The target was a phosphoribosyltransferase domain-containing protein from the TACK group of archaea. The site addressed by the 87-residue helical minibinder consisted mostly of loops, with exposed aromatic side chains among polar and charged groups.

Target sequence: MVSSSPDNTNSSGDSYFTADNPLAPQCKIVKTNGGAMRFLPVTPERAVELSFKLAKLIKESGYKFDVIVSIHRGGMVISRLLSDYLDVRDIRAIRVEHYSAVEKGESARVVEPISRKLNGEKVLLVDDVADTGESLRVAREYLLSMGASEVRIATLHYKPWSSVKPEYFVEQTDKWVVYFWERAETAKYLRDKLKKDGICEAEINRILEEEAGIPDYIIDWVTRG

Starting binder: MRRFTEEEERLAEELGELIVASSRGESPEAREAAERLASLSEEELVLAARFALRQSPNSVSSIVNYLRKVLGGDTEAVNRAVARARE

The two are predicted to dock like this:
Amino acid sequence: MVSSSPDNTNSSGDSYFTADNPLAPQCKIVKTNGGAMRFLPVTPERAVELSFKLAKLIKESGYKFDVIVSIHRGGMVISRLLSDYLDVRDIRAIRVEHYSAVEKGESARVVEPISRKLNGEKVLLVDDVADTGESLRVAREYLLSMGASEVRIATLHYKPWSSVKPEYFVEQTDKWVVYFWERAETAKYLRDKLKKDGICEAEINRILEEEAGIPDYIIDWVTRG
Amino acid sequence: MRRFTEEEERLAEELGELIVASSRGESPEAREAAERLASLSEEELVLAARFALRQSPNSVSSIVNYLRKVLGGDTEAVNRAVARARE
Repeated sequence: MVSSSPDNTNSSGDSYFTADNPLAPQCKIVKTNGGAMRFLPVTPERAVELSFKLAKLIKESGYKFDVIVSIHRGGMVISRLLSDYLDVRDIRAIRVEHYSAVEKGESARVVEPISRKLNGEKVLLVDDVADTGESLRVAREYLLSMGASEVRIATLHYKPWSSVKPEYFVEQTDKWVVYFWERAETAKYLRDKLKKDGICEAEINRILEEEAGIPDYIIDWVTRG
Repeated sequence: MRRFTEEEERLAEELGELIVASSRGESPEAREAAERLASLSEEELVLAARFALRQSPNSVSSIVNYLRKVLGGDTEAVNRAVARARE
């Protein structure tokens, strides 16, 4: 079935993922009516605001933490801000590799461990979003095995389908969150995905800039690379 | 990639909303949504998988695993639905 809208007469009933572009018939455009990918761009200022709200939630809980442990890379910026807001100077990092195959499920493991063992510390474990949950679950178990007395998880966003719910989160969303610190990576991935679907270059750039909130200079950068 | 009809795209979006509703806690509404998901036809499951495939890479895996859980661990039915949704 060929799905195209004449001129400017998009009806509210049309639910097309793509349509032929009359100016470039070898490529397609994405109709935003029904079924389109939905983005939640997070600018630098919004990320700072969300991180402060997260700090407020943690402080208002009355629970005190000795160590902030960041899951790299997603937790890096947030952890630095929380260190400042919560006056927790002991900030450390781990890296967790997440292996996900739709047919085989998920697994995760710590590949860059904590710098030294814990001796009963209360740990705030930080990532940007709770989405799969497997990385967070594995990280929590690992830190407990390394001597933490308690581990609580803080994220900016929480996806409803996550297998792990953070003790602290600012917003729940089902949208594709695009944090400013991953714009180039997101642009590369999304560009490749849309090209495979036959979407024309101009429409790809429009989606990246207008919907995903990725600045033109980053779009240009990834296009050259 | 196979184009879905506009009606199929609408239903995929509605099934996505059902997934979200079912995962938002222990409310009677969440439980009712989960029961509806557990009763999906094979064709409806393909459309639920199509919703999942539109998401970010990590969310695809998360949603697919969630569907397996809701369907009582019927991994084969979910795998078939994902394969068909990718056609």

At the start, binder helix 4 lay against Val102, Glu106, Asp131, Thr132, Trp161 and Trp176 of the target, with further contacts from helices 1, 3 and 5. All structures and binding effects here are model predictions, and experiments might show something different. Each design was made from, and compared with, the best one so far, called the parent. Mutated residues always belong to the binder.

The first design combined Arg54→Ser and Asn65→Tyr. Arg54 had hydrogen-bonded to the backbone of target Gly35, and Asn65 to target Glu106. Predicted affinity fell sharply. The binder could no longer be placed reliably, so no new contacts could be read. Losing either polar contact, or fitting a bulky ring at position 65, may have been responsible.

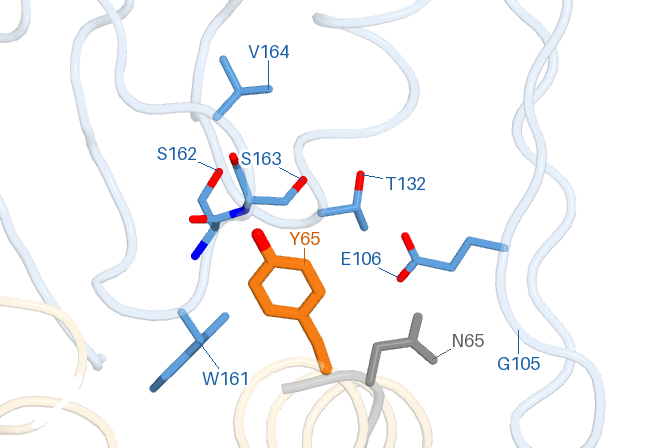
Asn65→Tyr laid onto the parent's pose near target Glu106, Thr132 and Trp161, with the old side chain gray, the new one orange and target residues blue. The close-ups each come from a single predicted structure, whose polar contacts are dashed; the text follows the consensus of the predictions, so the two can differ.

Glu13→Val came with Ser62→Gly. Glu13, in helix 1, had formed a salt bridge with target Arg38. Ser62, in helix 4, had hydrogen-bonded to the target's Glu106, Asp131 and Thr132 and rested on its Trp161. The modelled interaction got much stronger, and this design became the parent. Val13 packed against target Ala36, while Gly62 only grazed the target and binder Asn58 left target Thr132. A new nonpolar contact, relief of crowding under helix 4, or both may have outweighed the lost polar bonds.

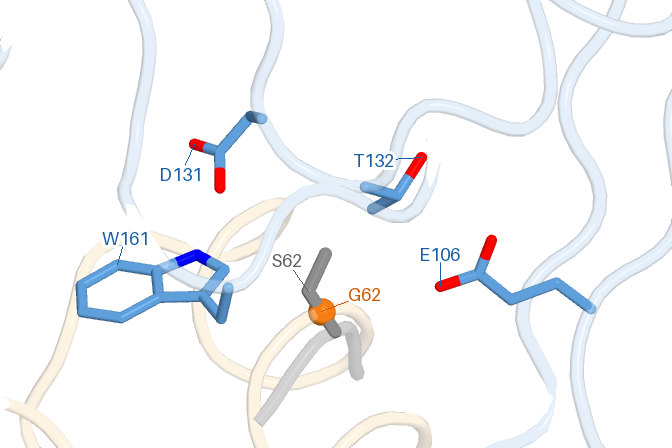
Ser62→Gly beside target Glu106, Asp131, Thr132 and Trp161.

In helix 5, Asn79→Trp replaced a residue that lay against target Glu103 and hydrogen-bonded to its backbone. This design was predicted to bind worse. The tryptophan merely brushed target Val102, and the binder shifted, taking its Val64 and Arg68 off that valine. The large ring probably fitted poorly beside this loop.

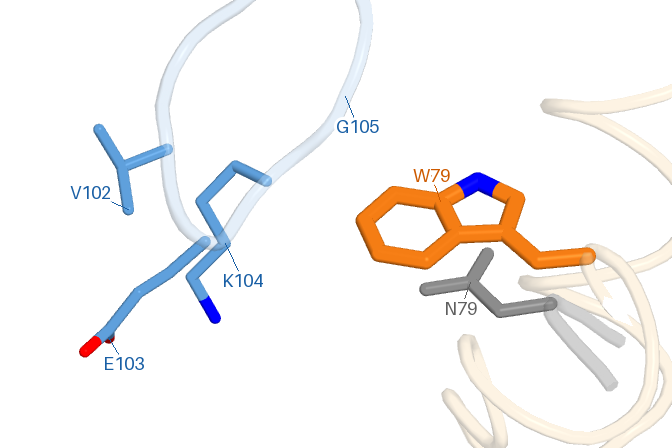
Asn79→Trp next to the target stretch from Val102 to Gly105.

Arg24→His and Gln55→Phe altered two light contacts, the first with target Pro160 and Gln172, the second with target Ala36 and Trp176. Computed binding went down steeply. His24 settled on target Pro160 and Phe55 on target Trp161, but the binder moved, and its Ser61 and Val64 lost target Ser100 and Val102, respectively. The new packing seemed to come at the expense of helix 4.

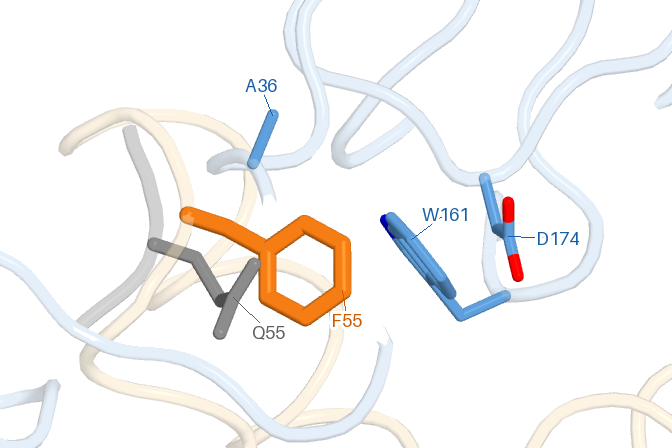
Gln55→Phe with target Ala36, Trp161 and Asp174.

Another design paired Glu9→Ile with Val60→Met. Glu9 had no lasting contact with the target, and Val60 only skimmed target Val102. Predicted affinity fell. Ile9 reached target Asn33, Met60 found no steady partner, and the same Ser61 and Val64 contacts disappeared as the binder shifted. A gain at the edge apparently could not make up for them.

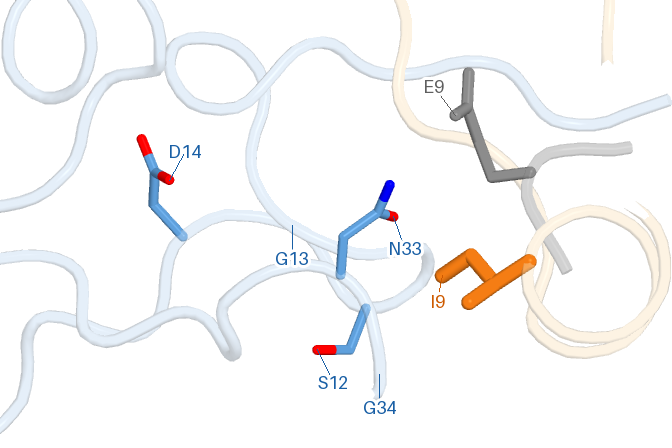
Glu9→Ile near target Ser12, Asp14, Asn33 and Gly34.

Ile63→Trp and Asn65→Arg were both in helix 4, where Ile63 had leaned on target Trp161 and Asn65 had hydrogen-bonded to target Glu106. The pair was predicted to be severely damaging. Trp63 still met target Trp161, and Arg65 bonded to that residue's backbone, but the binder's Ser61, Val64 and Arg68 lost their hold on target Ser100 and Val102. The added bulk may have levered the helix out of place.

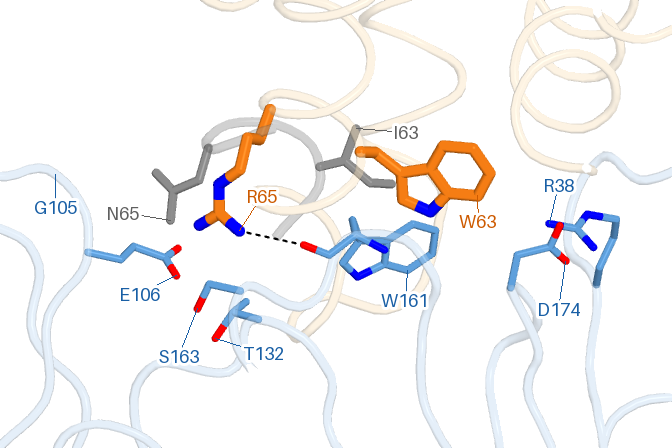
Asn65→Arg and Ile63→Trp among target Glu106, Thr132, Trp161 and Asp174.

Arg3→Lys changed a loop residue in faint contact with target Thr9, and Arg50→Met a helix 3 residue with no regular target partner. The modelled interaction got far weaker, and no dependable binding arrangement emerged. The parent's contacts did not explain this loss.

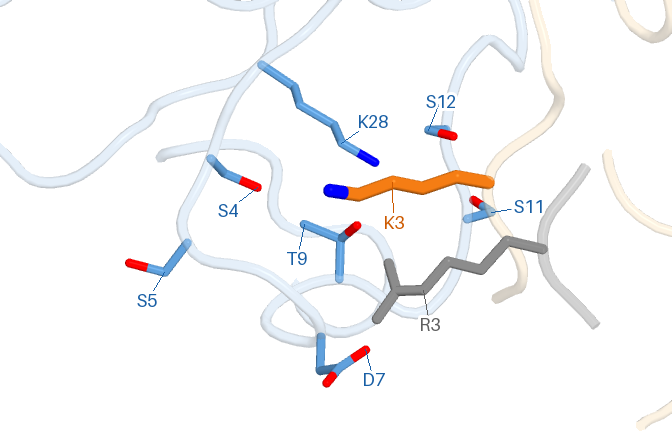
Arg3→Lys laid onto the parent's pose near target Asp7, Thr9 and Lys28.

Tyr66→Arg exchanged a helix 4 ring that packed against target Trp161 for a flexible, charged side chain. The mutation was predicted to be tolerated, with binding about unchanged, and the parent was kept. Arg66 made no persistent target contact and the binder shifted, which suggested that the tyrosine's packing was dispensable.

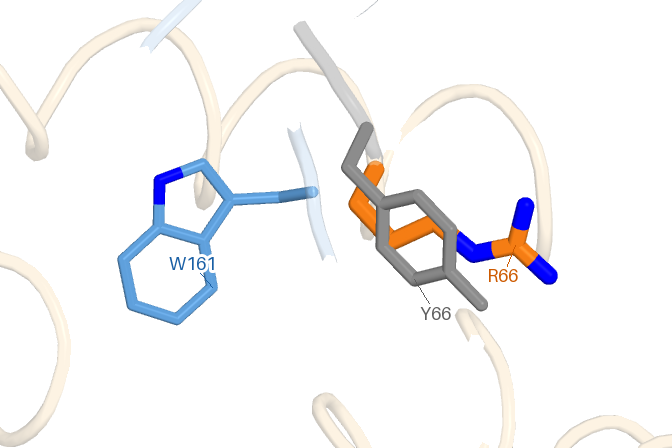
Tyr66→Arg beside target Trp161.

Ser61→Arg was tested with Asn79→Ala. Ser61 had hydrogen-bonded to target Ser100 and touched target Glu106, while Asn79 held the backbone of target Glu103. Predicted affinity rose, and both mutations were carried forward. In an adjusted pose, Arg61 lay across the target's His98, Val102 and Thr132 and bonded to the backbone of its Ser100. Binder Ala79 and Val82 packed against target Glu103. Arginine's long stem and hydrogen-bonding tip plausibly suited this mixed surface, although the design did not separate the two mutations.

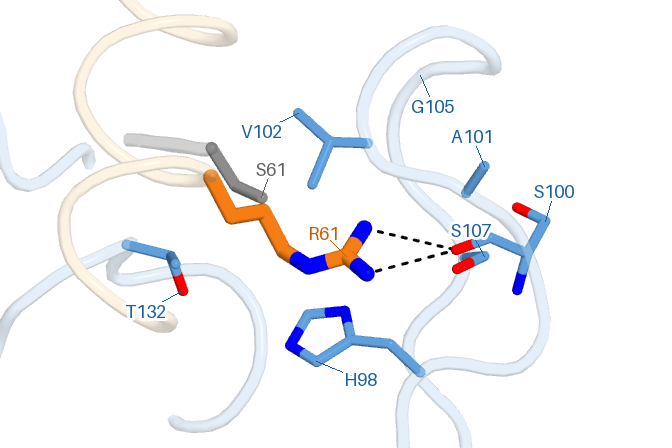
Ser61→Arg among target His98, Ser100, Val102 and Thr132.

At the start of helix 4, Pro57→Met replaced a residue seated on target Trp176 and Tyr189. Computed binding went down a long way. Met57 kept only the tyrosine contact, and the binder shifted, pulling its Arg61 off target Ser100 and Val102 and its Val64 off the same valine. Proline's compact, rigid ring probably both fitted the aromatic pair and set the position of the helix.

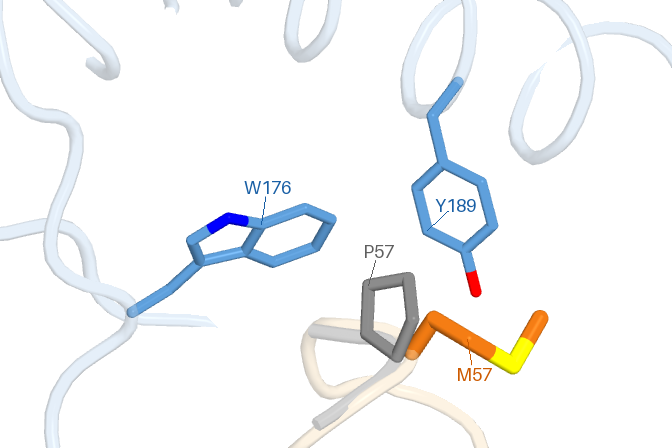
Pro57→Met with target Trp176 and Tyr189.

Met1→Leu, at a terminus with no steady target contact, accompanied Arg61→Gln, at the residue spanning target His98, Ser100, Val102 and Thr132. The design was predicted to bind much worse. Leu1 remained free, and Gln61 touched only target Glu106 and Thr132. The binder moved, and its Val64, Arg68 and Val82 lost contacts with target Val102 and Glu103. The shorter, neutral glutamine was the likelier cause, though it was not tested alone.

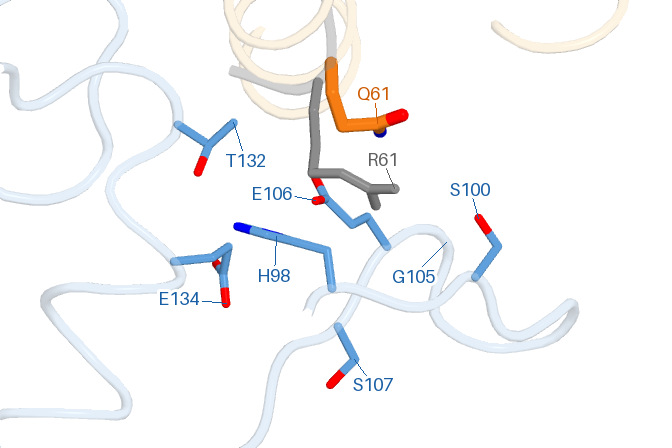
Arg61→Gln near target His98, Ser100, Glu106 and Thr132.

Phe51→Leu was combined with Val60→Met. In this parent, Phe51 had no consistent target contact and Val60 just reached target Val102. Predicted affinity fell markedly. Leu51 met target Ser15 and Met60 stayed marginal, while a shift broke the bond from binder Arg61 to target Ser100 and a salt bridge from binder Glu6 to target Lys31. Either mutation might have disturbed the packing of the binder's own helices.

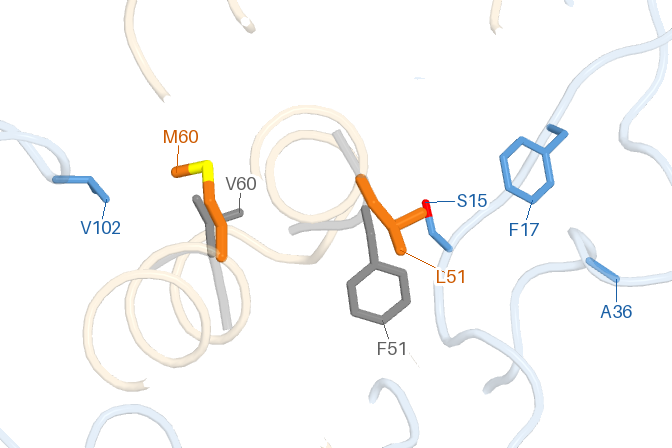
Phe51→Leu and Val60→Met with target Ser15, Phe17, Ala36 and Val102.

Ser23→Ala removed a hydroxyl from a helix 1 residue resting on target Pro160. Computed binding went up, making this the new parent. Ala23 packed against both Pro160 and Trp161 of the target, although binder Glu6 lost its salt bridge. A methyl group likely suited these two rings better than a hydroxyl, and alanine also favors helix formation.

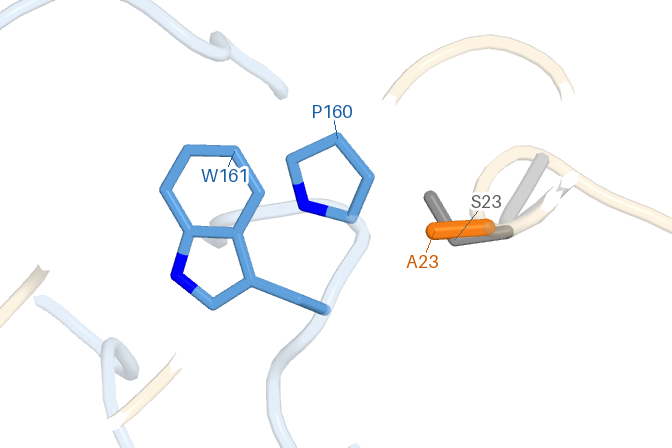
Ser23→Ala beside target Pro160 and Trp161.

Gln55→Gly was then paired with Asn65→Tyr. Here Gln55 hydrogen-bonded to the backbone of target Ala36, and Asn65 lightly touched target Gly105 and Glu134. The combination was predicted to be highly damaging, and the binder's placement became uncertain. Glycine may have cost the bond and loosened the binder's loop, but the tyrosine was also suspect, since both designs containing it fared alike.

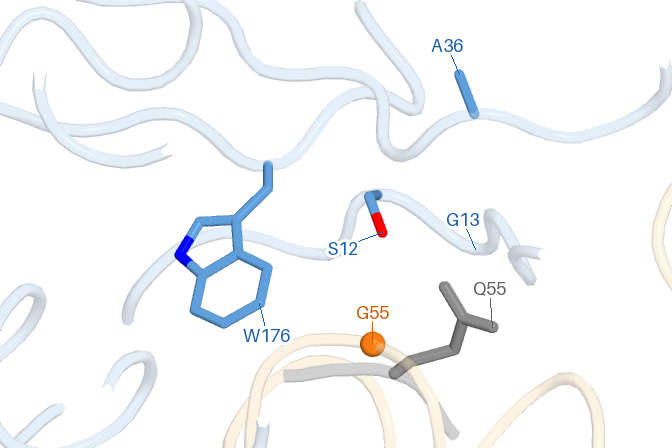
Gln55→Gly near target Ser12, Gly13, Ala36 and Trp176.

Ala23→Glu and Ala79→Ser replaced one alanine tucked against target Pro160 and Trp161 and another that scarcely reached target Glu103. The modelled interaction got much weaker, with no trustworthy pose to inspect. Forcing a longer, charged side chain against the two rings was a plausible cause, though a share for Ser79 could not be excluded.

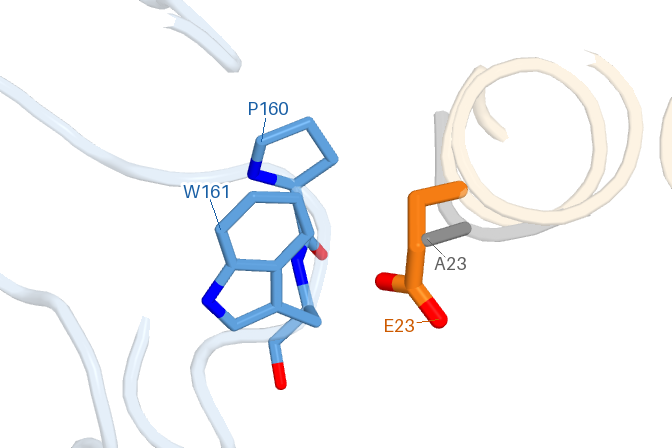
Ala23→Glu laid onto the parent's pose beside target Pro160 and Trp161.

Gly62→His introduced a ring where glycine had made only glancing contact with target Asp131, Thr132 and Trp161. Predicted affinity fell drastically, and the binder had no well-defined position. Together with the earlier gain in the design that removed serine here, this suggested that helix 4 passed too close to the target to leave room for a sizeable side chain.

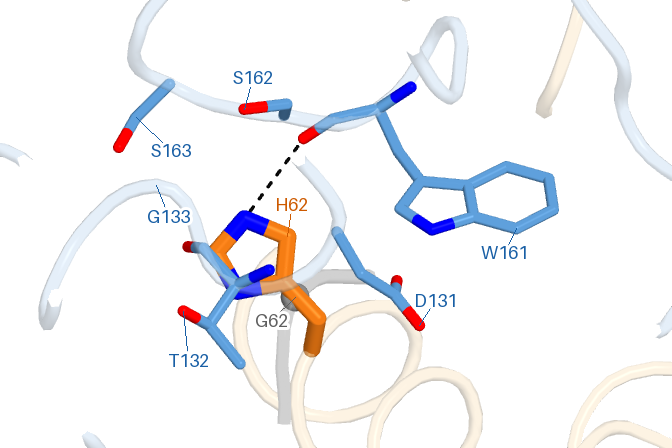
Gly62→His among target Asp131, Thr132, Gly133 and Trp161.

The best design overall was the one that added Ser23→Ala to Glu13→Val, Ser62→Gly, Ser61→Arg and Asn79→Ala. It was predicted to bind far better than the starting binder, and its interface was modelled with confidence.

Final binder: MRRFTEEEERLAVELGELIVASARGESPEAREAAERLASLSEEELVLAARFALRQSPNSVRGIVNYLRKVLGGDTEAVARAVARARE

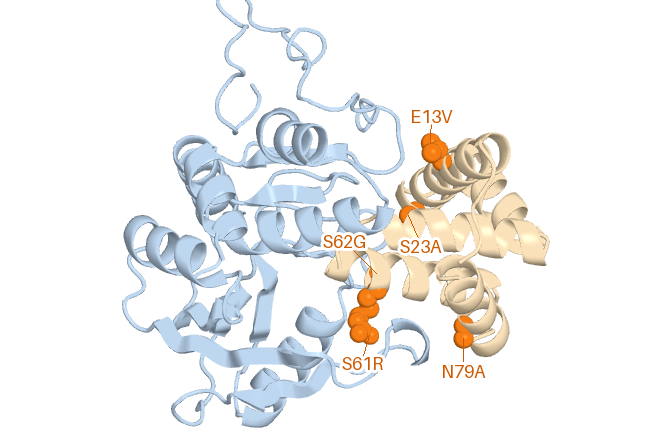
The whole final complex, with the target pale blue, the binder pale orange and the side chains that differ from the start as orange spheres.

Taken together, the predictions favored a binder whose helix 4 sat close to the target. That meant a rigid proline at position 57 by target Tyr189, a long arginine at 61 reaching target His98 and Ser100, and glycine at 62. Around them, binder Ser59 hydrogen-bonded to target Asp131 and Lys159, binder Ile63 and Val64 covered target Trp161 and Val102, and binder Arg68 and Arg86 engaged target Glu103, though none of these was tested alone. In helix 1, a small nonpolar residue was preferred at 23, against target Pro160 and Trp161. Valine at 13 and alanine at 79 belonged to favorable pairs, while position 66 did not need its ring.

The predictions disfavored bulk at binder positions 62 and 79 and a flexible replacement for Pro57. Paired mutations also cast doubt on charge at 23, large residues at 65, methionine at 60 and glutamine at 61. New contacts elsewhere did not raise predicted affinity when helix 4 lost its hold on the target's Ser100 and Val102.